# Design review: a minibinder against an SgcJ/EcaC family oxidoreductase

Target, an SgcJ/EcaC family oxidoreductase from Alphaproteobacteria: MHRRQILLGAAVMAPAATLPGISEATVAKGNLRRRVEQVVERYGAAWNSSDMTAMAALYTPDVHWVNVVGMHWKGREEVDYAHRALFEQSFKGVASTLEEIESVVPIPGGGALAVVRWGVAAYRTPSGQISPASRTRMSLTLVPYRDRLLIAHGANIQIVEGAQRSDPVGQRRDRQQGDRK

Starting minibinder, 67 residues: MTKAERIEKRMEELTDKFFESGDEEDFKELERHFNEAFQDEDADQVLRFYLLILYIAAKIRLEELRA

Predicted starting complex, target first:
């Protein structure tokens, strides 16, 4: 999706005060989701341009990050170093596609919890091996920091594609839908 | 042990060996295992990422020793 199109979409939307039945609480909730979407979009843009300075600017100074194998990086400096090492060696030029912002849940103090699903393109290792395309689910905690919304905690989870159909919650939902037939 | 567990354990052993010795021949052995393990049908994406991080750490170490 083109950034200009997103901004035009937001600019075309009528102010909440002109829409019947729209409360300030509803507008505030919509604004929070929009702000989360902007941070996620900037994260994806920074990934796709290998702009680690732009990516680091999305973190709080004391950010925490947990990677797909459970390594825990603490503070903007550690997170930035780790991401720069990975991009220099393997991820530079590897597309990450925003598939969906699956949830945005407000938390006290004006922050949010978000679950974001990414598609990661196949990539080449430094020794020339190919990793297939895959998907991750990223869990983010975003907090107000001065006049911005920044990432205070991130966890990136590798989606195990074969396990998705074995989700007991999904299976229960499917049985309940089938029972209504 | 499963094949994936043997792959993982061997990668860890080779990484430790190289970091202890600093010998380029130990890095080459690590790299051969990485290349074979990374494409093994029993390696899932989480294991591939772990192997990659170990390989990158070793490669950075090798570059430092050559500097």
């Amino acid at each position: 999706m083109h950034r200009r199109q997103i901004l035009l979409g937001a600019a075309v939307m009528a102010p909440a005060a002109t829409l019947p039945g729209i409360s300030e609480a509803t507008v505030a909730k919509g604004n929070l989701r929009r702000r989360v979407e902007q941070v996620v979009e900037r994260y994806g843009a920074a990934w796709n341009s290998s702009d680690m300075t732009a990516m680091a600017a999305l973190y709080t100074p004391d950010v925490h990050w947990v990677n797909v194998v459970g390594m825990h990086w603490k503070g903007r400096e550690e997170v930035d170093y780790a991401h720069r090492a990975l991009f220099e060696q393997s991820f530079k030029g590897v597309a990450s596609t925003l598939e969906e912002i699956e949830s945005v849940v407000p938390i006290p103090g004006g922050g949010a919890l978000a679950v974001v699903r990414w598609g990661v393109a196949a990539y080449r290792t430094p020794s020339g091996q190919i990793s297939p395309a895959s998907r991750t689910r990223m869990s983010l905690t975003l907090v107000p920091y001065r006049d911005r919304l920044l990432i205070a905690h991130g966890a990136n989870i590798q989606i195990v594609e074969g396990a998705q159909r074995s989700d007991p919650v999904g299976q229960r939902r499917d049985r309940q839908q089938g029972d209504r037939k | 042990m499963t094949k994936a567990e043997r792959i993982e354990k061997r990668m860890e052993e080779l990484t430790d060996k190289f970091f202890e010795s600093g010998d380029e021949e130990d890095f080459k052995e690590l790299e051969r295992h990485f290349n074979e393990a990374f494409q093994d049908e029993d390696a899932d994406q989480v294991l591939r990422f772990y192997l990659l991080i170990l390989y990158i750490a070793a490669k950075i170490r090798l570059e430092e020793l050559r500097a």

The target site combined a largely nonpolar patch (Val68, Val69, Met71, Leu86 and Phe91) with a strand-and-loop segment from Tyr123 to Ser134 and nearby Gln158. The binder's second helix lay against that segment, while its third helix spanned both segment and patch. All structures and binding effects described here came from computation rather than experiment.

Each variant was compared with the reference, the best design up to that point, beginning with the starting design.

## 1. E31A

Binder Glu31, in the second helix, rested against target Ser127. With alanine there, the variant underperformed in silico and was dropped. Ala31 made no lasting contact, probably because it was too short to reach the loop.

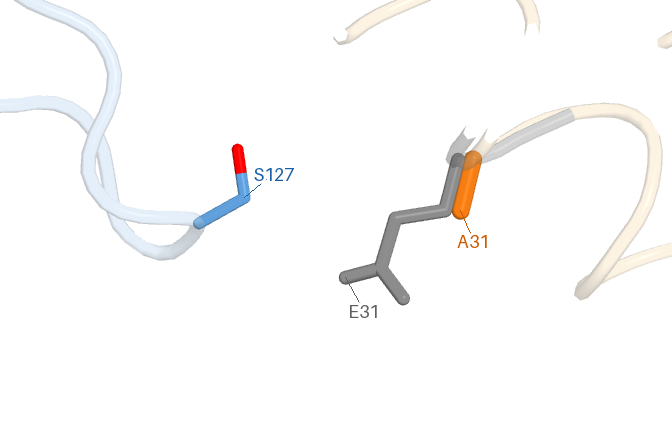
E31A beside target Ser127, with the old side chain gray, the new one orange and the target blue. The close-ups each come from a single predicted structure, whose polar contacts are dashed; a bond that most other predictions lack is treated as absent in the text.

## 2. F38W

Binder Phe38, also in the second helix, lay across target Thr125, Gln129, Ile130 and Ser131. Enlarging it to tryptophan was expected to hurt, so phenylalanine stayed. Trp38 kept those neighbors and added a hydrogen bond to the Ile130 backbone, but binder Gln45 lost its bonds to target Ser131 and the Pro132 backbone. The larger ring may have shifted the binder.

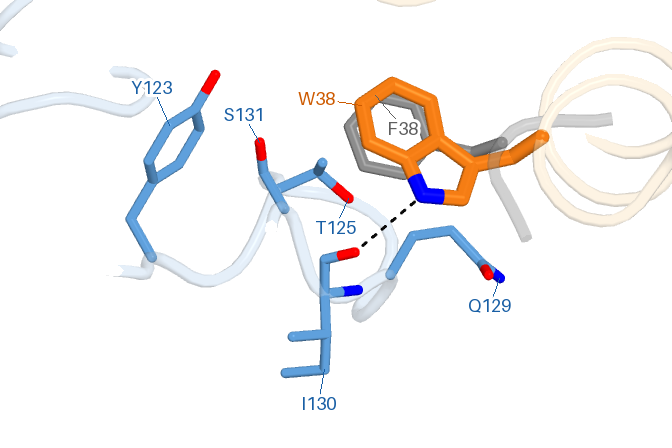
F38W with target Tyr123, Thr125, Gln129, Ile130 and Ser131.

## 3. R48K

Lysine replaced binder Arg48, which met target Pro132 from the third helix. The variant underperformed in silico and was set aside. Lys48 found no stable partner, and binder Gln45 lost its hydrogen bond to target Ser131. Positive charge alone was apparently insufficient here.

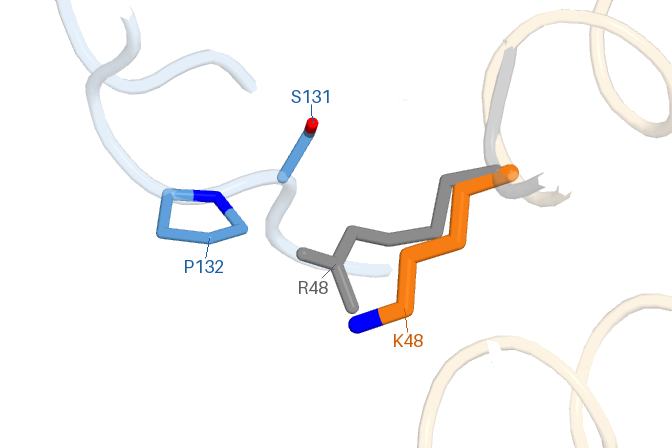
R48K near target Ser131 and Pro132.

## 4. K59D

This change reversed the charge of binder Lys59, which touched target Pro126 from late in the third helix. It was expected to hurt and was not kept. Asp59 only grazed target Gln89, suggesting that a short, charged side chain could not replace lysine's hydrocarbon stem against the proline.

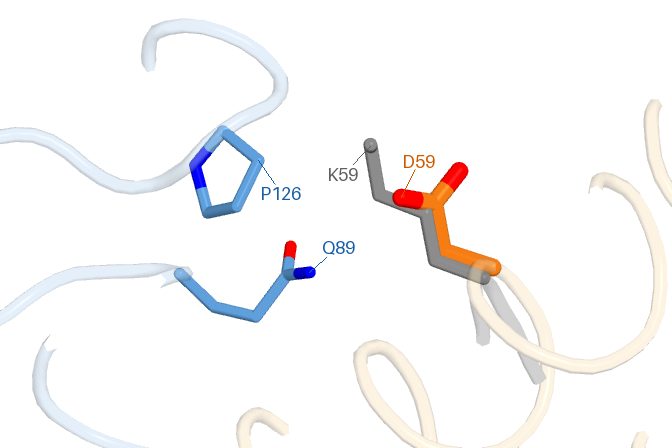
K59D with target Gln89 and Pro126.

## 5. E31F and Q45M

Binder Glu31 touched target Ser127. Binder Gln45, in the third helix, contacted target Pro132, Ser134 and Gln158 and hydrogen-bonded to Ser131 and the Pro132 backbone. Replacing both was expected to hurt badly, and neither change was kept. The variant could not be placed reliably on the target. Methionine's lack of an amide for hydrogen bonding may have mattered, but its effect could not be separated from that of Phe31.

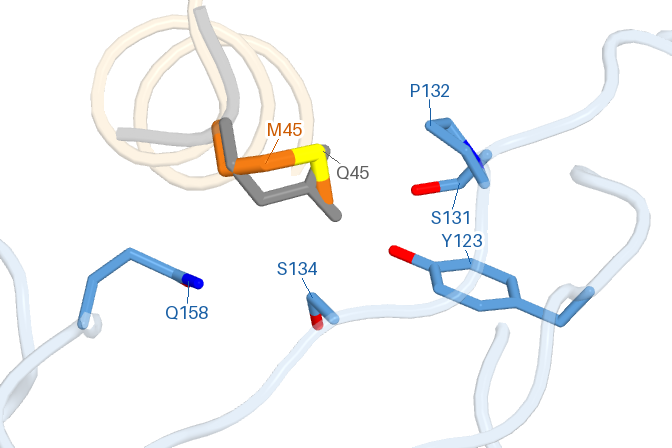
Q45M among target Tyr123, Ser131, Pro132, Ser134 and Gln158.

## 6. R48Q and L52W

Binder Arg48 met target Pro132, while binder Leu52, a helical turn away, nestled among target Ser90, Phe91, Tyr123 and Thr125. The double variant underperformed by a wide margin in silico and was discarded. Its binding position was uncertain. Tryptophan might have overfilled the space, although losing arginine could also have contributed.

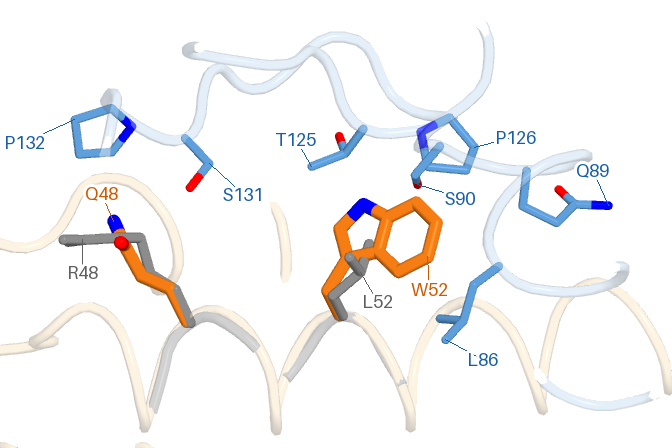
L52W and R48Q laid onto the earlier design's pose, near target Leu86, Ser90, Thr125 and Pro132.

## 7. F49L and I53L

In the middle of the third helix, binder Phe49 covered target Asn67, Val68, Val69, Leu86 and Phe91, and binder Ile53 touched target Met71. Leucine at both positions was expected to hurt greatly, so the reference stood. No dependable complex emerged. Both positions stayed nonpolar, suggesting that size or shape mattered at one or both.

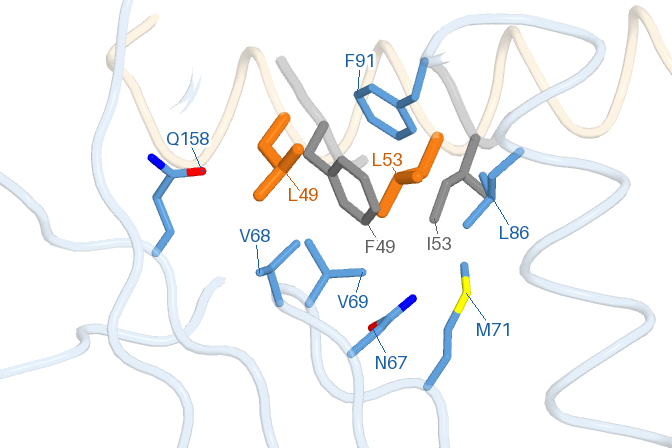
F49L and I53L with target Asn67, Val68, Val69, Met71, Leu86 and Phe91.

## 8. K59I

Binder Lys59, next to target Pro126, became isoleucine. This variant outperformed the starting design in silico and became the reference. Ile59 retained the proline contact. Elsewhere, binder Phe38 reached target Tyr123, while binder Gln45 lost its contact and hydrogen bond with target Pro132. A nonpolar side chain plausibly suited the Pro126 ring better than lysine or aspartate did.

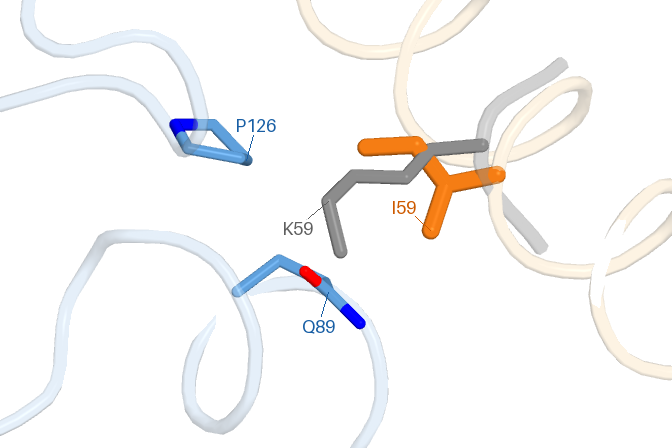
K59I with target Gln89 and Pro126.

## 9. V46D

Binder Val46, early in the third helix, sat against target Gln158. Aspartate there underperformed severely in silico, and valine was retained. With no reliable placement, contacts could not explain the result, though partly burying a charge is generally costly.

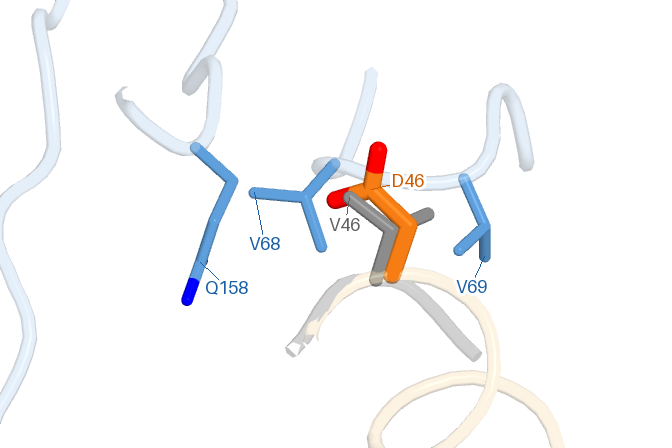
V46D near target Val68, Val69 and Gln158.

## 10. R48S

Binder Arg48, still touching target Pro132, was shortened to serine. The change was expected to hurt substantially and was dropped. Ser48 held no consistent contact, binder Phe38 lost target Tyr123 and Ile130, and binder Gln45 lost its hydrogen bond to target Ser131. As with lysine, disengaging this position seemed to loosen its neighbors.

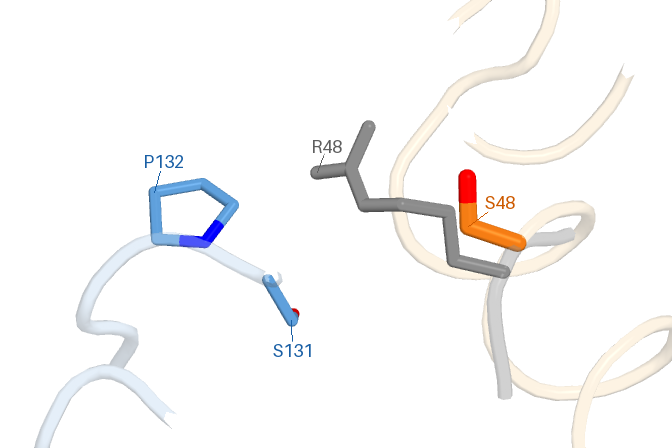
R48S near target Ser131 and Pro132.

## 11. L52Q and I59V

Binder Leu52 sat among target Ser90, Phe91, Tyr123 and Thr125, and binder Ile59 against target Pro126. In silico, the variant with glutamine and valine greatly underperformed the reference, which stayed in place. No convincing binding mode was found. A polar amide beside aromatic rings was a plausible cause, but the smaller valine may have shared responsibility.

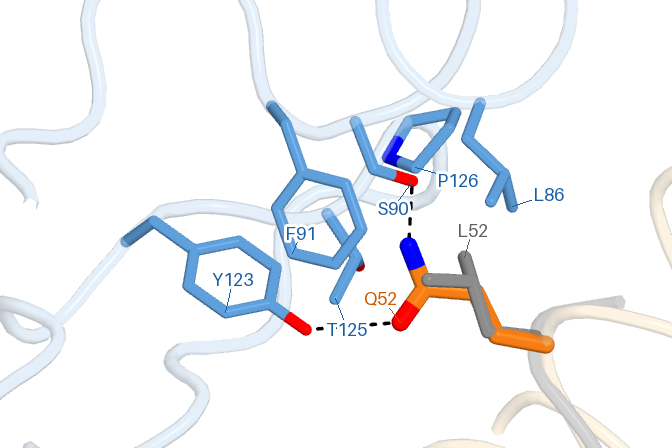
L52Q among target Leu86, Ser90, Phe91, Tyr123 and Thr125.

## 12. R48H and E63K

Binder Arg48 contacted target Pro132, whereas binder Glu63, near the end of the third helix, only brushed target Gln89. Together the changes were expected to help, and both joined Ile59 in the new reference.

His48 lay against target Ser131 and hydrogen-bonded to it, while Lys63 remained marginal. Binder Gln45 gained a hydrogen bond to the target Ala133 backbone, although binder Phe38 lost target Tyr123 and binder Gln39 lost target Gln129 and Ile130. The compact, polar ring may have suited Ser131, but neither change was tested alone.

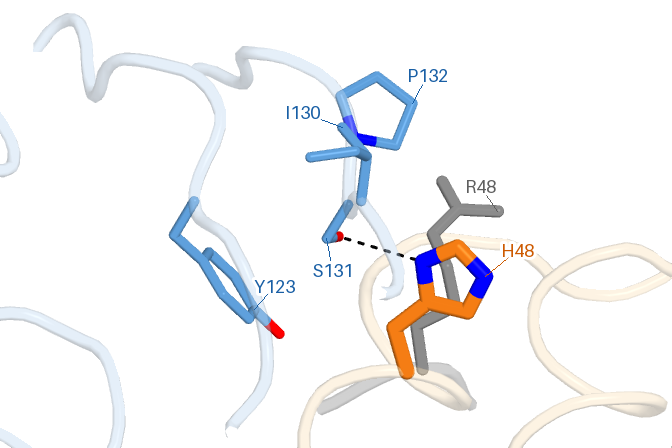
R48H with target Tyr123, Ile130, Ser131 and Pro132.

## 13. L52I

Binder Leu52, bordered by target Ser90, Phe91, Tyr123 and Thr125, was exchanged for its isomer. Isoleucine underperformed sharply in silico and was not adopted. The binder no longer had a well-defined placement. Since size and polarity were nearly unchanged, branching closer to the backbone probably disturbed the fit or the helix.

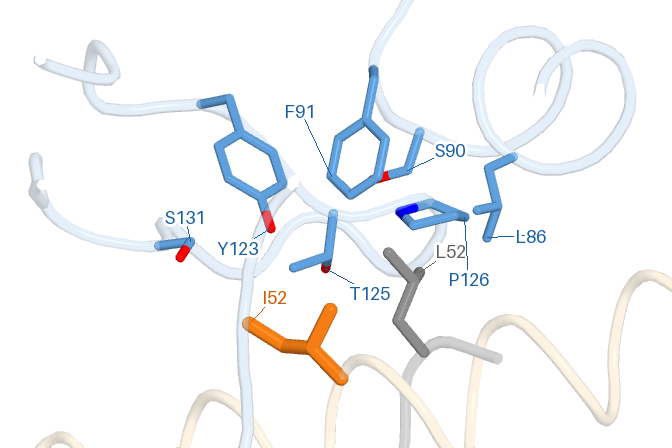
L52I among target Leu86, Ser90, Phe91, Tyr123 and Thr125.

## 14. H48K

Binder His48, hydrogen-bonded to target Ser131, became lysine while Lys63 remained. This was expected to hurt considerably, so histidine stayed. Lys48 again had no persistent contact. Binder Gln45 lost its bond to target Ala133, and binder Leu52 drew away from target Ser90 and Phe91. Histidine thus appeared to help seat the third helix in a way lysine could not.

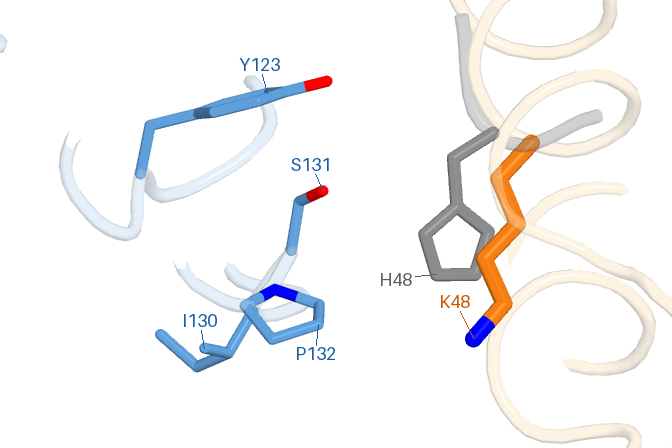
H48K with target Tyr123, Ile130, Ser131 and Pro132.

## 15. Q45L and H48S

Binder Gln45 touched target Pro132 and Ser134 and hydrogen-bonded to the Ala133 backbone, while binder His48 engaged target Ser131. With both replaced, the variant underperformed heavily in silico and was rejected. Leu45 met target Pro132 and Gln158, but Ser48 settled on no partner. Losing the hydrogen bonds was a likely reason, though the share of each change was unresolved.

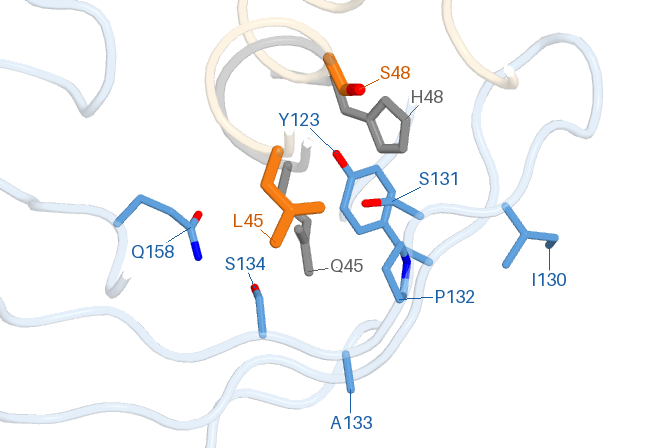
Q45L and H48S near target Ser131, Pro132, Ala133, Ser134 and Gln158.

## The final design and the target's preferences

The best design was variant 12: MTKAERIEKRMEELTDKFFESGDEEDFKELERHFNEAFQDEDADQVLHFYLLILYIAAIIRLKELRA

It carried R48H, K59I and E63K, far outperformed the starting design in silico, and had a confidently predicted interface.

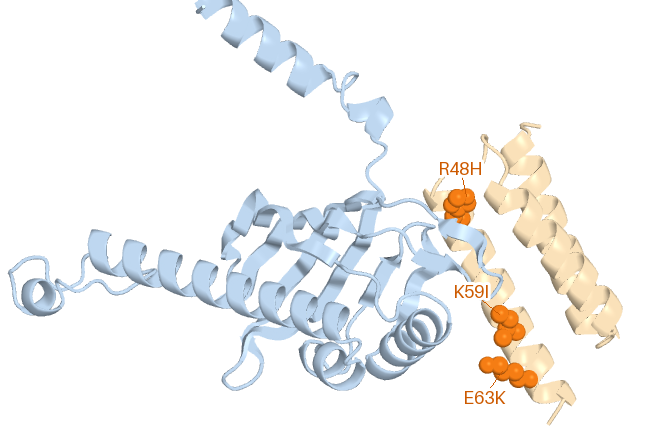
The final complex, with the target pale blue, the binder pale orange and side chains that differ from the start as orange spheres.

The predictions favored a closely fitted nonpolar face on the binder's third helix: Val46 by target Gln158, Leu52 against target Phe91 and Tyr123, and Ile59 on target Pro126. Binder Phe49 and Ile53, tested only together, were preferred to leucines over the target patch around Val69 and Met71.

Along the target's Ser127 to Ala133 stretch, they favored binder Glu31 over alanine, Phe38 over tryptophan, and hydrogen bonding from His48 and Gln45, although Gln45 was never changed alone. The value of binder Lys63 remained unresolved.

The binder changes to avoid, by these predictions, were aspartate at 46 or 59, lysine or serine at 48, and replacements for Leu52, even one as similar as isoleucine.